# Fitting a nanobody to a bleomycin resistance protein

The site considered here, on a bleomycin resistance protein from Pseudomonadota, poses a mixed chemical problem. A loop rich in valine, leucine and proline offers both nonpolar surface and exposed backbone, while nearby helices carry charges of both signs. A binder must cover the nonpolar surface without stranding polar groups.

Target sequence: MEHAAPLHATIPVLASLDLDESAAFYSGRLGFTVASRTDDYLIATRDGCELHFWLCGERHIAENTSCYARGDVRALHAEFTQRGLVLPPPVERPWGMRELYVHDPHGNLLKFGEQILTP

Starting nanobody sequence: QVQLVESGGGLVQAGGSLRLACIASGRISSIRYMAWFRQAPGKEREFVAAIWGSADSTYYGESVKGRFTISRDNAKNTVYLQMNRLKPEDTAVYFCAAGRGTLYKDVKPSYFDFWGQGTQVTVSS

Folding the sequences together gives this model.
């Protein structure tokens, strides 16, 4: 059954303790482009994906915020490492996903996943 | 909210070995990785080694790679530094540190949120 008012996208909203620091991390280390930066909000984009950041005064909120993105996990690990991060290798999960975990400077957790395909 | 206590320092002859320990207590659930730094007289703090809390991944400074081993006992919330083939140049105060955020290849003390008071290691010739 088709909805009368379909959703078109969902966008993760992460917490930032310092929007300039977040902008530098996501652009320089994760290859995002800063699309918008105001006094209290940041928008970053990459490959048609979009992340939002609100200015937050409480680190524990960022430390309990996460999002999940699909992509080529091995290639992303190699790229982020080349951009200067030290990251554990991707982990293969029992539910059939290969996953890479990245914490940003404020503790937000980015999970990257790809389906493990067998021939 | 996190306390780090180092132990195991002392005097050793060149070529010898020492094992340092760092016990973490308090609100340790936010700790992503722990590390050792060292500071010789008149020098800046130097990164030695790091280990992730939830993975079997380690990262070493170039001057100690192949001689030092960092390890973890999660049941005791303890990180160890096994130092082998010690040289007089390894003489320093060794500090345990813990981080909540991102680890970069150019490891800086400013990336670490919590620090121990240090333990002296002296390597005589």
């Amino acid at each position: 059954m088709e909805h009368a008012a379909p959703l078109h996208a969902t966008i993760p909203v992460l917490a930032s303790l310092d929007l300039d620091e977040s902008a530098a991390f996501y652009s320089g280390r994760l290859g995002f482009t800063v699309a918008s930066r105001t006094d209290d909000y940041l928008i970053a984009t990459r490959d048609g994906c979009e992340l939002h950041f609100w200015l937050c005064g409480e680190r524990h909120i960022a430390e309990n915020t996460s999002c999940y993105a699909r992509g080529d996990v091995r290639a992303l690990h190699a790229e982020f490492t080349q951009r200067g991060l030290v990251l554990p290798p991707p982990v293969e999960r029992p539910w059939g996903m290969r996953e890479l975990y990245v914490h940003d400077p404020h503790g937000n957790l980015l999970k990257f996943g790809e389906q493990i395909l067998t021939p | 909210q996190v306390q780090l206590v180092e132990s195991g320092g002392g005097l050793v002859q060149a070529g010898g070995s020492l094992r340092l320990a760092c016990i973490a207590s308090g609100r340790i659930s936010s700790i992503r990785y722990m590390a050792w730094f060292r500071q010789a007289p008149g020098k800046e703090r130097e990164f030695v080694a790091a280990i992730w809390g939830s993975a079997d991944s380690t990262y070493y400074g170039e001057s100690v790679k192949g001689r030092f081993t960092i390890s973890r006992d999660n049941a005791k919330n303890t990180v160890y530094l096994q130092m082998n083939r010690l040289k007089p140049e390894d003489t320093a105060v060794y500090f345990c540190a813990a981080g909540r955020g991102t680890l970069y290849k150019d490891v800086k003390p400013s990336y670490f949120d919590f620090w121990g008071q240090g333990t002296q290691v002296t390597v005589s010739s």

All structures and outcomes here are computed, not measured. Numbering runs sequentially along each chain and follows no antibody scheme. Each trial makes substitutions in the parent, the best nanobody so far.

## Trial 1: serine 30 to lysine, leucine 103 to tryptophan

Ser30 in CDR1 grazes target Glu63. Leu103 in CDR3 packs against target Val86, and their backbones hydrogen-bond. The calculation strongly disfavors the pair. No reliable binding arrangement emerges; tryptophan may be too bulky for the backbone pairing, though either substitution could be responsible.

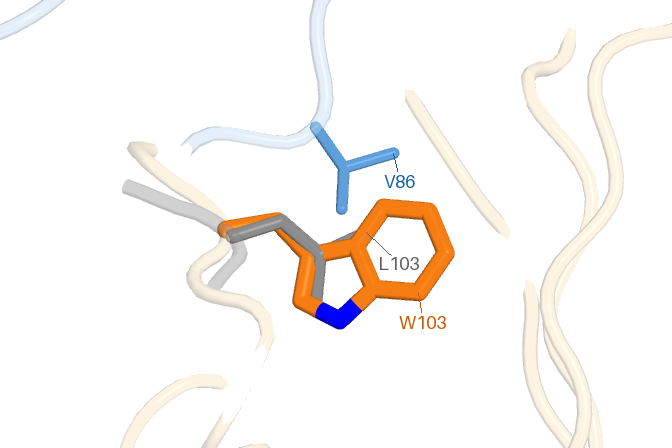
Leucine 103 to tryptophan near target Val86, with the old side chain gray, the new one orange and target residues blue. In every panel, a dashed line is a polar contact in that particular model; the text follows the consensus of the predictions, so the two can differ.

## Trial 2: tyrosine 33 to phenylalanine, tryptophan 52 to phenylalanine, threonine 102 to valine

Tyr33 in CDR1 makes no steady contact, and Trp52 in CDR2 covers target Val86 and Pro88. Thr102 in CDR3 touches target Phe25 and hydrogen-bonds to the backbone of target His103.

The predicted effect is positive, and all three carry forward. Phe52 additionally reaches target Leu87, while Val102 trades the hydrogen bond for packing against target Asp104 and Pro105. Phe33 makes no contact, and binder Ala55 leaves target Pro88. Better nonpolar fit is a plausible reason, but the credit cannot be divided.

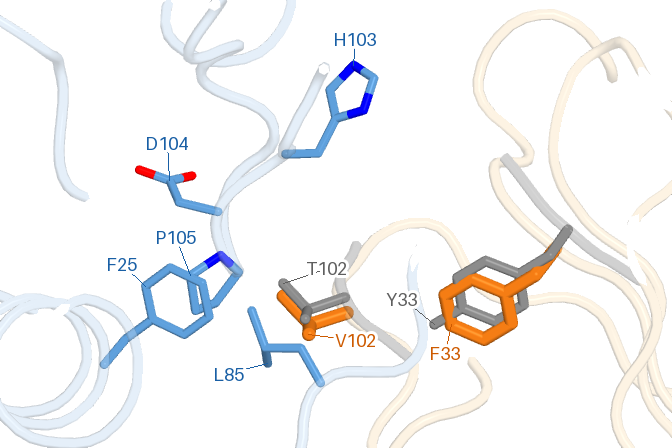
Threonine 102 to valine and tyrosine 33 to phenylalanine, with target Phe25, His103 and Pro105.

## Trial 3: arginine 100 to tryptophan, valine 102 to tyrosine

Arg100 in CDR3 lies against target Arg59 despite their like charges; Val102 meets target Phe25, Asp104 and Pro105. This variant is heavily disfavored. Its placement on the target is uncertain, perhaps because the large rings crowd the loop.

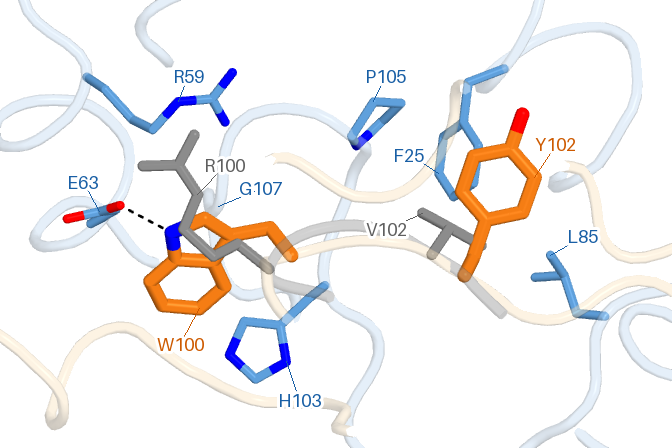
Valine 102 to tyrosine and arginine 100 to tryptophan, with target Phe25, Arg59 and Pro105.

## Trial 4: arginine 27 to histidine, arginine 100 to tyrosine

Arg27 in CDR1 has no steady partner, while Arg100 packs on target Arg59. The predicted effect is strongly negative. His27 also lacks a partner, and Tyr100 only brushes target Arg59. The lost packing may outweigh any relief from repulsion, as arginines can stack despite their charge.

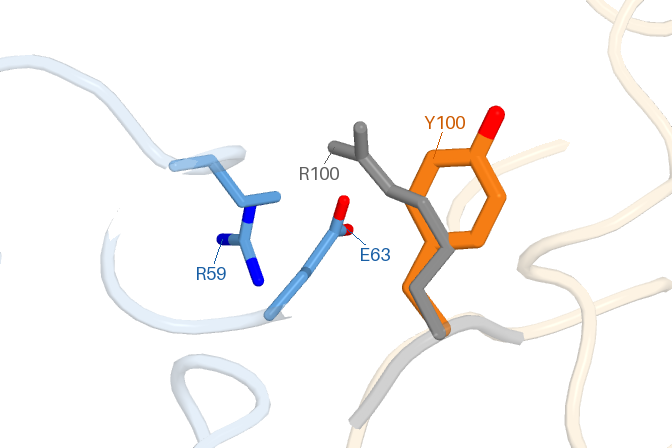
Arginine 100 to tyrosine, with target Arg59 and Glu63.

## Trial 5: serine 57 to glutamate, glycine 101 to alanine, leucine 103 to isoleucine

Ser57 in CDR2 skims target Pro88 and Pro89, Gly101 in CDR3 skims target Arg59, Asp104 and Pro105, and Leu103 pairs with target Val86. The calculation disfavors these by a wide margin, and no dependable complex is modelled. Added charge beside the prolines, lost glycine flexibility or branching near the paired backbone could each contribute.

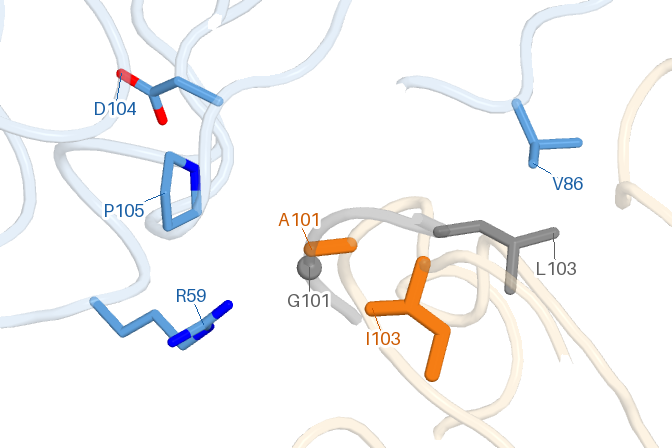
Leucine 103 to isoleucine and glycine 101 to alanine, laid onto the parent's pose near target Arg59, Val86 and Pro105.

## Trial 6: arginine 32 to tyrosine, serine 57 to tyrosine, leucine 103 to phenylalanine

Arg32 in CDR1 packs and hydrogen-bonds with target His103, Ser57 skims the target prolines, and Leu103 holds target Val86. The predicted effect is neutral, so the parent stays.

Tyr32 keeps the packing without the hydrogen bond, Tyr57 covers target Leu87, Pro88 and Pro89, and Phe103 preserves leucine's contacts. Binder Arg100 gains a salt bridge to target Glu63, while binder Tyr104 leaves target Phe25. Gains and losses may cancel.

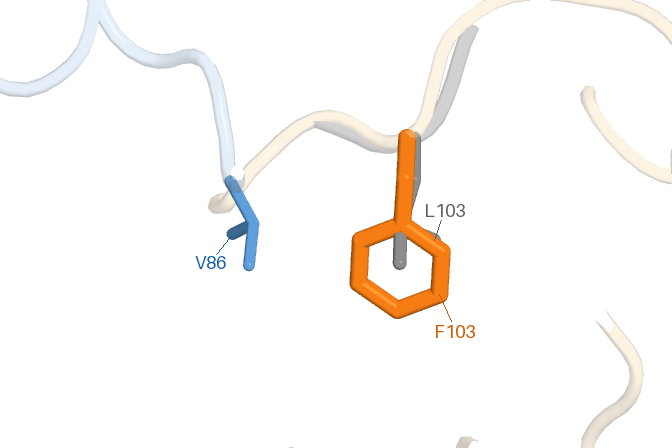
Leucine 103 to phenylalanine beside target Val86.

## Trial 7: phenylalanine 52 to methionine, lysine 105 to arginine

Phe52 covers target Val86, Leu87 and Pro88. Lys105 in CDR3 packs on target Thr81, Gly84 and Val86 and hydrogen-bonds to the backbones of Thr81 and Gly84. The pair is sharply disfavored. Met52 loses target Leu87, and Arg105 keeps the hydrogen bonds but loses packing on target Thr81 and Val86. Preserving charge apparently cannot make up for poorer fit.

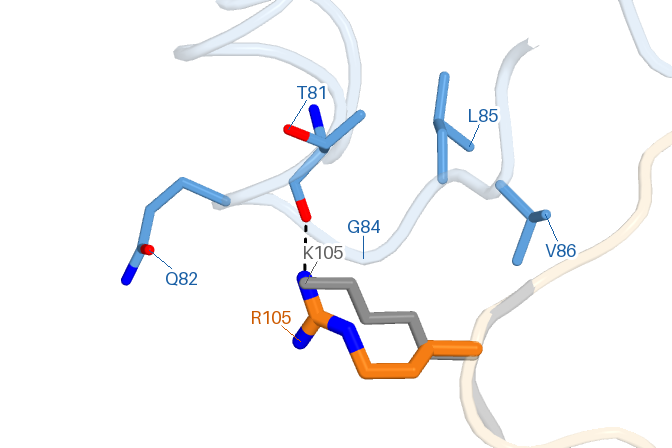
Lysine 105 to arginine, with target Thr81, Gly84 and Val86.

## Trial 8: serine 30 to arginine, tyrosine 59 to glutamine

Ser30 lightly touches target Glu63, and Tyr59 in CDR2 rests on target Val86. A large negative effect is predicted. Arg30 gains packing and a salt bridge with target Glu63, plus a hydrogen bond to target Asn64, but Gln59 scarcely reaches target Val86. Losing the aromatic cover seems the likelier cause.

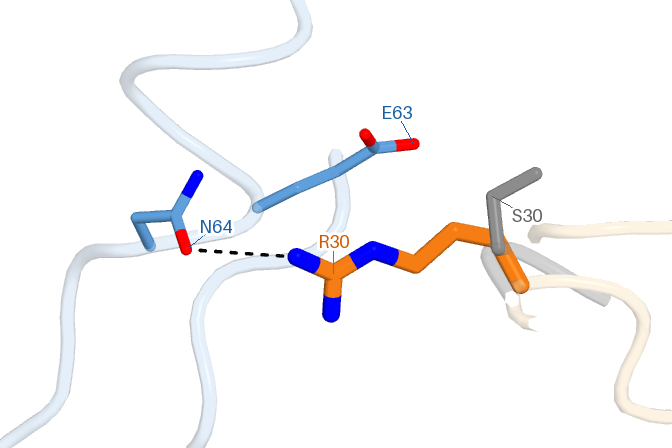
Serine 30 to arginine, with target Glu63 and Asn64.

## Trial 9: methionine 34 to threonine, alanine 55 to serine

Neither Met34 in CDR1 nor Ala55 in CDR2 steadily touches the target. The calculation favors the pair, which joins the parent. Thr34 makes no contact and Ser55 merely grazes target Pro88, so the contacts do not explain the gain.

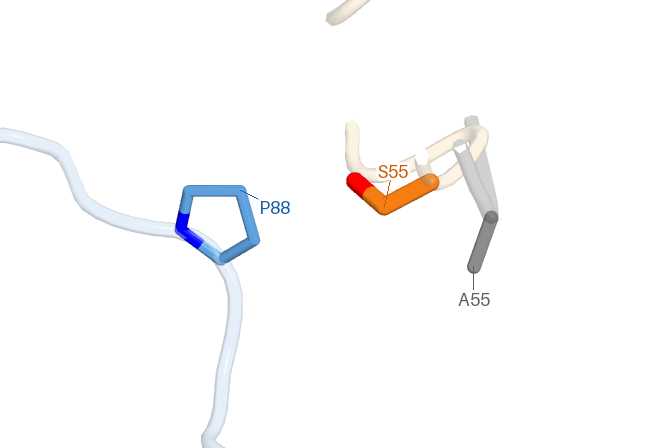
Alanine 55 to serine near target Pro88.

## Trial 10: valine 102 to threonine, valine 107 to glycine

Val102 packs on target Phe25, Asp104 and Pro105; Val107 in CDR3 has no steady partner. The predicted effect is negative and large.

Thr102 packs on target Phe25 and Leu85 and hydrogen-bonds to the backbones of target His103 and Asp104; Gly107 makes no contact. Binder Asp106 and Tyr111 gain polar contacts with target Arg29, and binder Tyr59 replaces Ser57 on target Pro88, but binder Lys105 releases target Thr81. The extra polar bonds seem not to repay the lost packing, and glycine may loosen the loop.

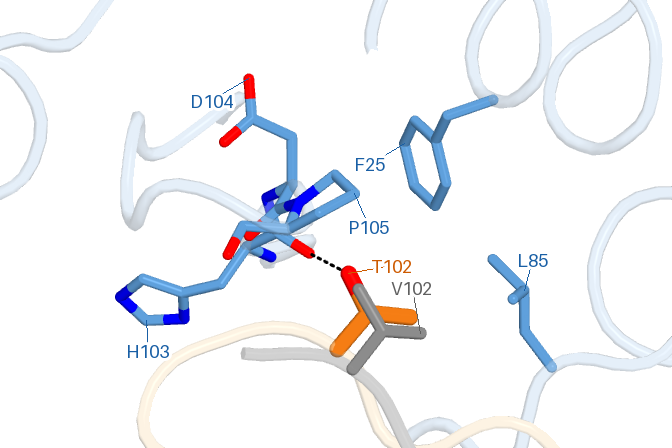
Valine 102 to threonine, with target Phe25, Leu85, His103 and Asp104.

## Trial 11: phenylalanine 52 to glutamate, arginine 100 to threonine, tyrosine 104 to phenylalanine

Phe52 lies on target Val86 and Pro88, Arg100 on target Arg59, and Tyr104 in CDR3 on target Phe25, Arg29 and Leu85. The calculation strongly disfavors this set and cannot place it reliably. A carboxylate against nonpolar surface is one suspect, though no substitution is isolated.

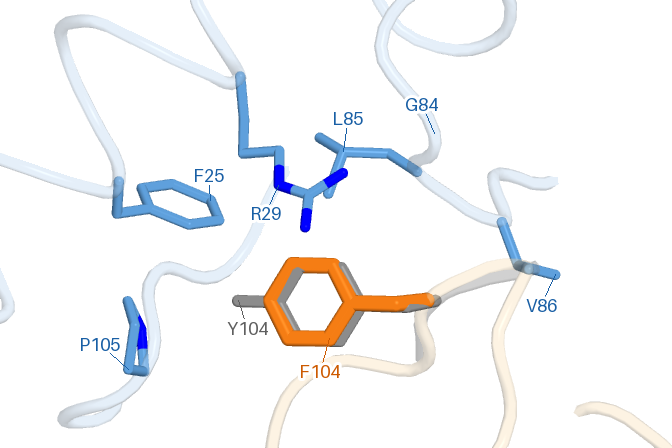
Tyrosine 104 to phenylalanine, with target Phe25, Arg29 and Leu85.

## Trial 12: serine 30 to arginine, tyrosine 111 to aspartate

Ser30 grazes target Glu63, while Tyr111 in CDR3 makes no steady contact. This pair is favored, and both carry forward. Arg30 again packs and forms a salt bridge with target Glu63 and hydrogen-bonds to target Asn64; Asp111 has no partner. The charge pairing plausibly helps, which points further to Gln59 as the liability in trial 8, although Asp111 may contribute here.

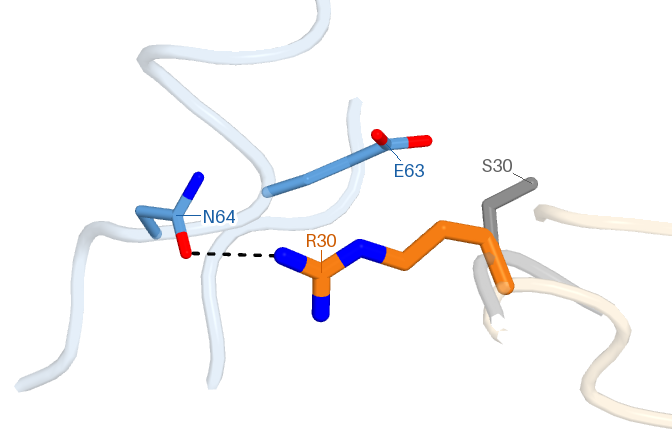
Serine 30 to arginine beside target Glu63 and Asn64.

## Trial 13: arginine 30 to proline, leucine 103 to phenylalanine

Arg30 engages target Glu63 and Asn64, and Leu103 pairs with target Val86. The predicted effect is strongly negative. Pro30 still touches target Glu63 but loses the polar bonds, whereas Phe103 retains leucine's contacts. Since Phe103 appeared in a neutral variant, proline is the likelier cause.

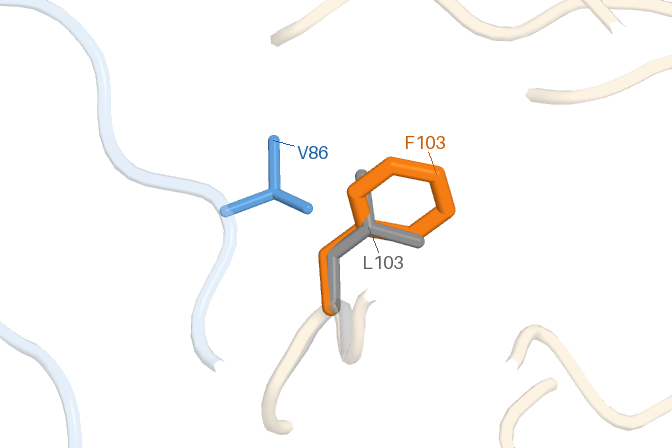
Leucine 103 to phenylalanine against target Val86.

## Trial 14: arginine 30 to glutamate, tyrosine 104 to leucine

Arg30 bridges to target Glu63, and Tyr104 now packs on target Arg29 and Leu85. The calculation disfavors the pair. Glu30 puts like charge beside target Glu63, and Leu104 keeps target Arg29 but loses Leu85. Repulsion and reduced coverage may both matter.

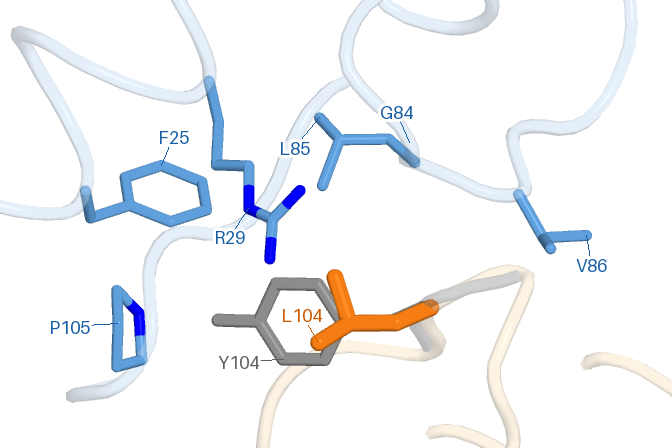
Tyrosine 104 to leucine, with target Phe25, Arg29 and Leu85.

## Trial 15: tyrosine 59 to tryptophan, leucine 103 to isoleucine, lysine 105 to tryptophan

All three original residues pack on target Val86, and Leu103 and Lys105 also hydrogen-bond to the target backbone. The variant is heavily disfavored, with no trustworthy modelled arrangement. Reshaping so much around one valine may disrupt the backbone pairing.

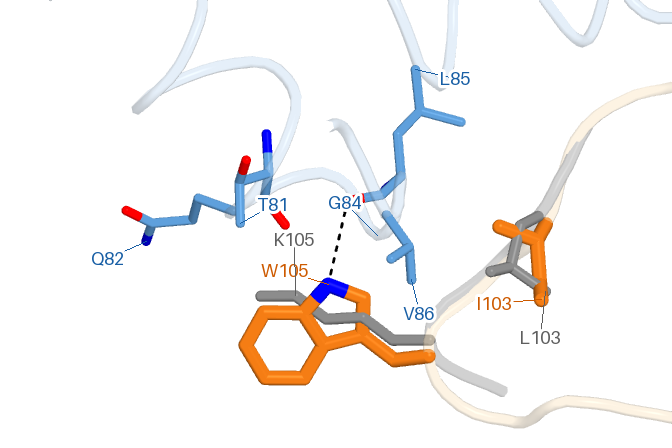
Lysine 105 to tryptophan and leucine 103 to isoleucine, with target Thr81, Gly84 and Val86.

## Trial 16: arginine 30 to isoleucine, valine 102 to leucine

Arg30 holds target Glu63 and Asn64; Val102 sits against target Phe25, Asp104 and Pro105. A large negative effect is predicted. Ile30 loses contact. Leu102 adds target His103, but binder Arg100 loses its packing and a backbone hydrogen bond with target Arg59. The missing salt bridge may be compounded by leucine displacing the loop.

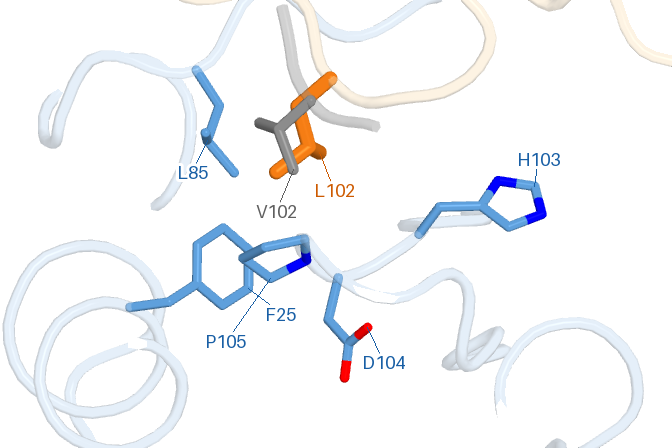
Valine 102 to leucine, with target Phe25, His103, Asp104 and Pro105.

## Trial 17: tyrosine 59 to isoleucine, arginine 100 to serine

Tyr59 packs on target Val86, and Arg100 packs and makes a backbone hydrogen bond with target Arg59. The calculation strongly disfavors the pair. Ile59 still touches target Val86, but Ser100 loses contact, and binder Arg30 loses its packing on target Glu63 and its bond to target Asn64. Arg100 may help seat this whole edge.

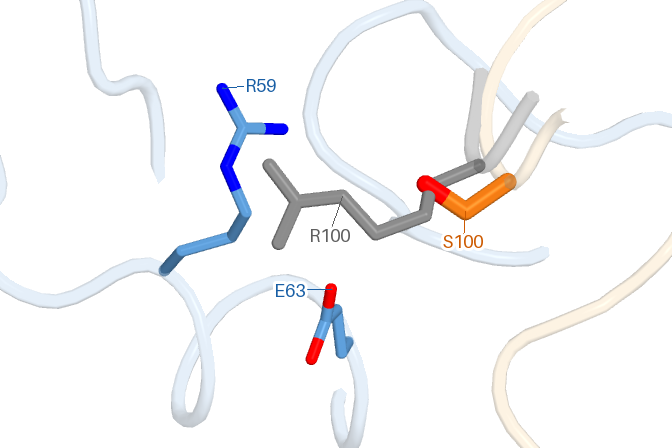
Arginine 100 to serine, with target Arg59 and Glu63.

## The resulting design

The best design comes from trial 12 and carries Arg30, Phe33, Thr34, Phe52, Ser55, Val102 and Asp111. The calculation favors it far above the start and models its interface confidently.

Final nanobody sequence: QVQLVESGGGLVQAGGSLRLACIASGRISRIRFTAWFRQAPGKEREFVAAIFGSSDSTYYGESVKGRFTISRDNAKNTVYLQMNRLKPEDTAVYFCAAGRGVLYKDVKPSDFDFWGQGTQVTVSS

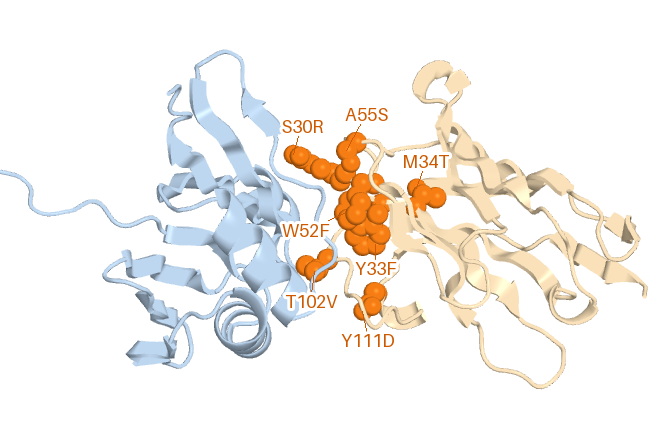
The whole final complex, with the target pale blue, the binder pale orange and side chains that differ from the start as orange spheres.

## What this target asks of a binder

The predictions favor a CDR3 that pairs its backbone with target Gly84 and Val86 through Lys105 and Leu103; phenylalanine at binder position 103 appears tolerable in one combination. Around this core they favor compact, nonpolar Val102 against target Phe25 and Pro105, aromatic Tyr104 on target Arg29 and Leu85, and aromatic Phe52 and Tyr59 over the target's Val86 to Pro88 stretch.

At the polar edge, they favor Arg30 facing target Glu63 and Asn64, and Arg100 kept against target Arg59 despite the like charge. Binder Arg32 adds a hydrogen bond to target His103, though it may be replaceable.

Because every trial combines substitutions, individual preferences remain inferences. The predictions argue against tryptophan at binder positions 100, 103 or 105, isoleucine at 103, larger or polar residues at 102, polar replacements for the CDR2 rings, and negative charge facing target Glu63.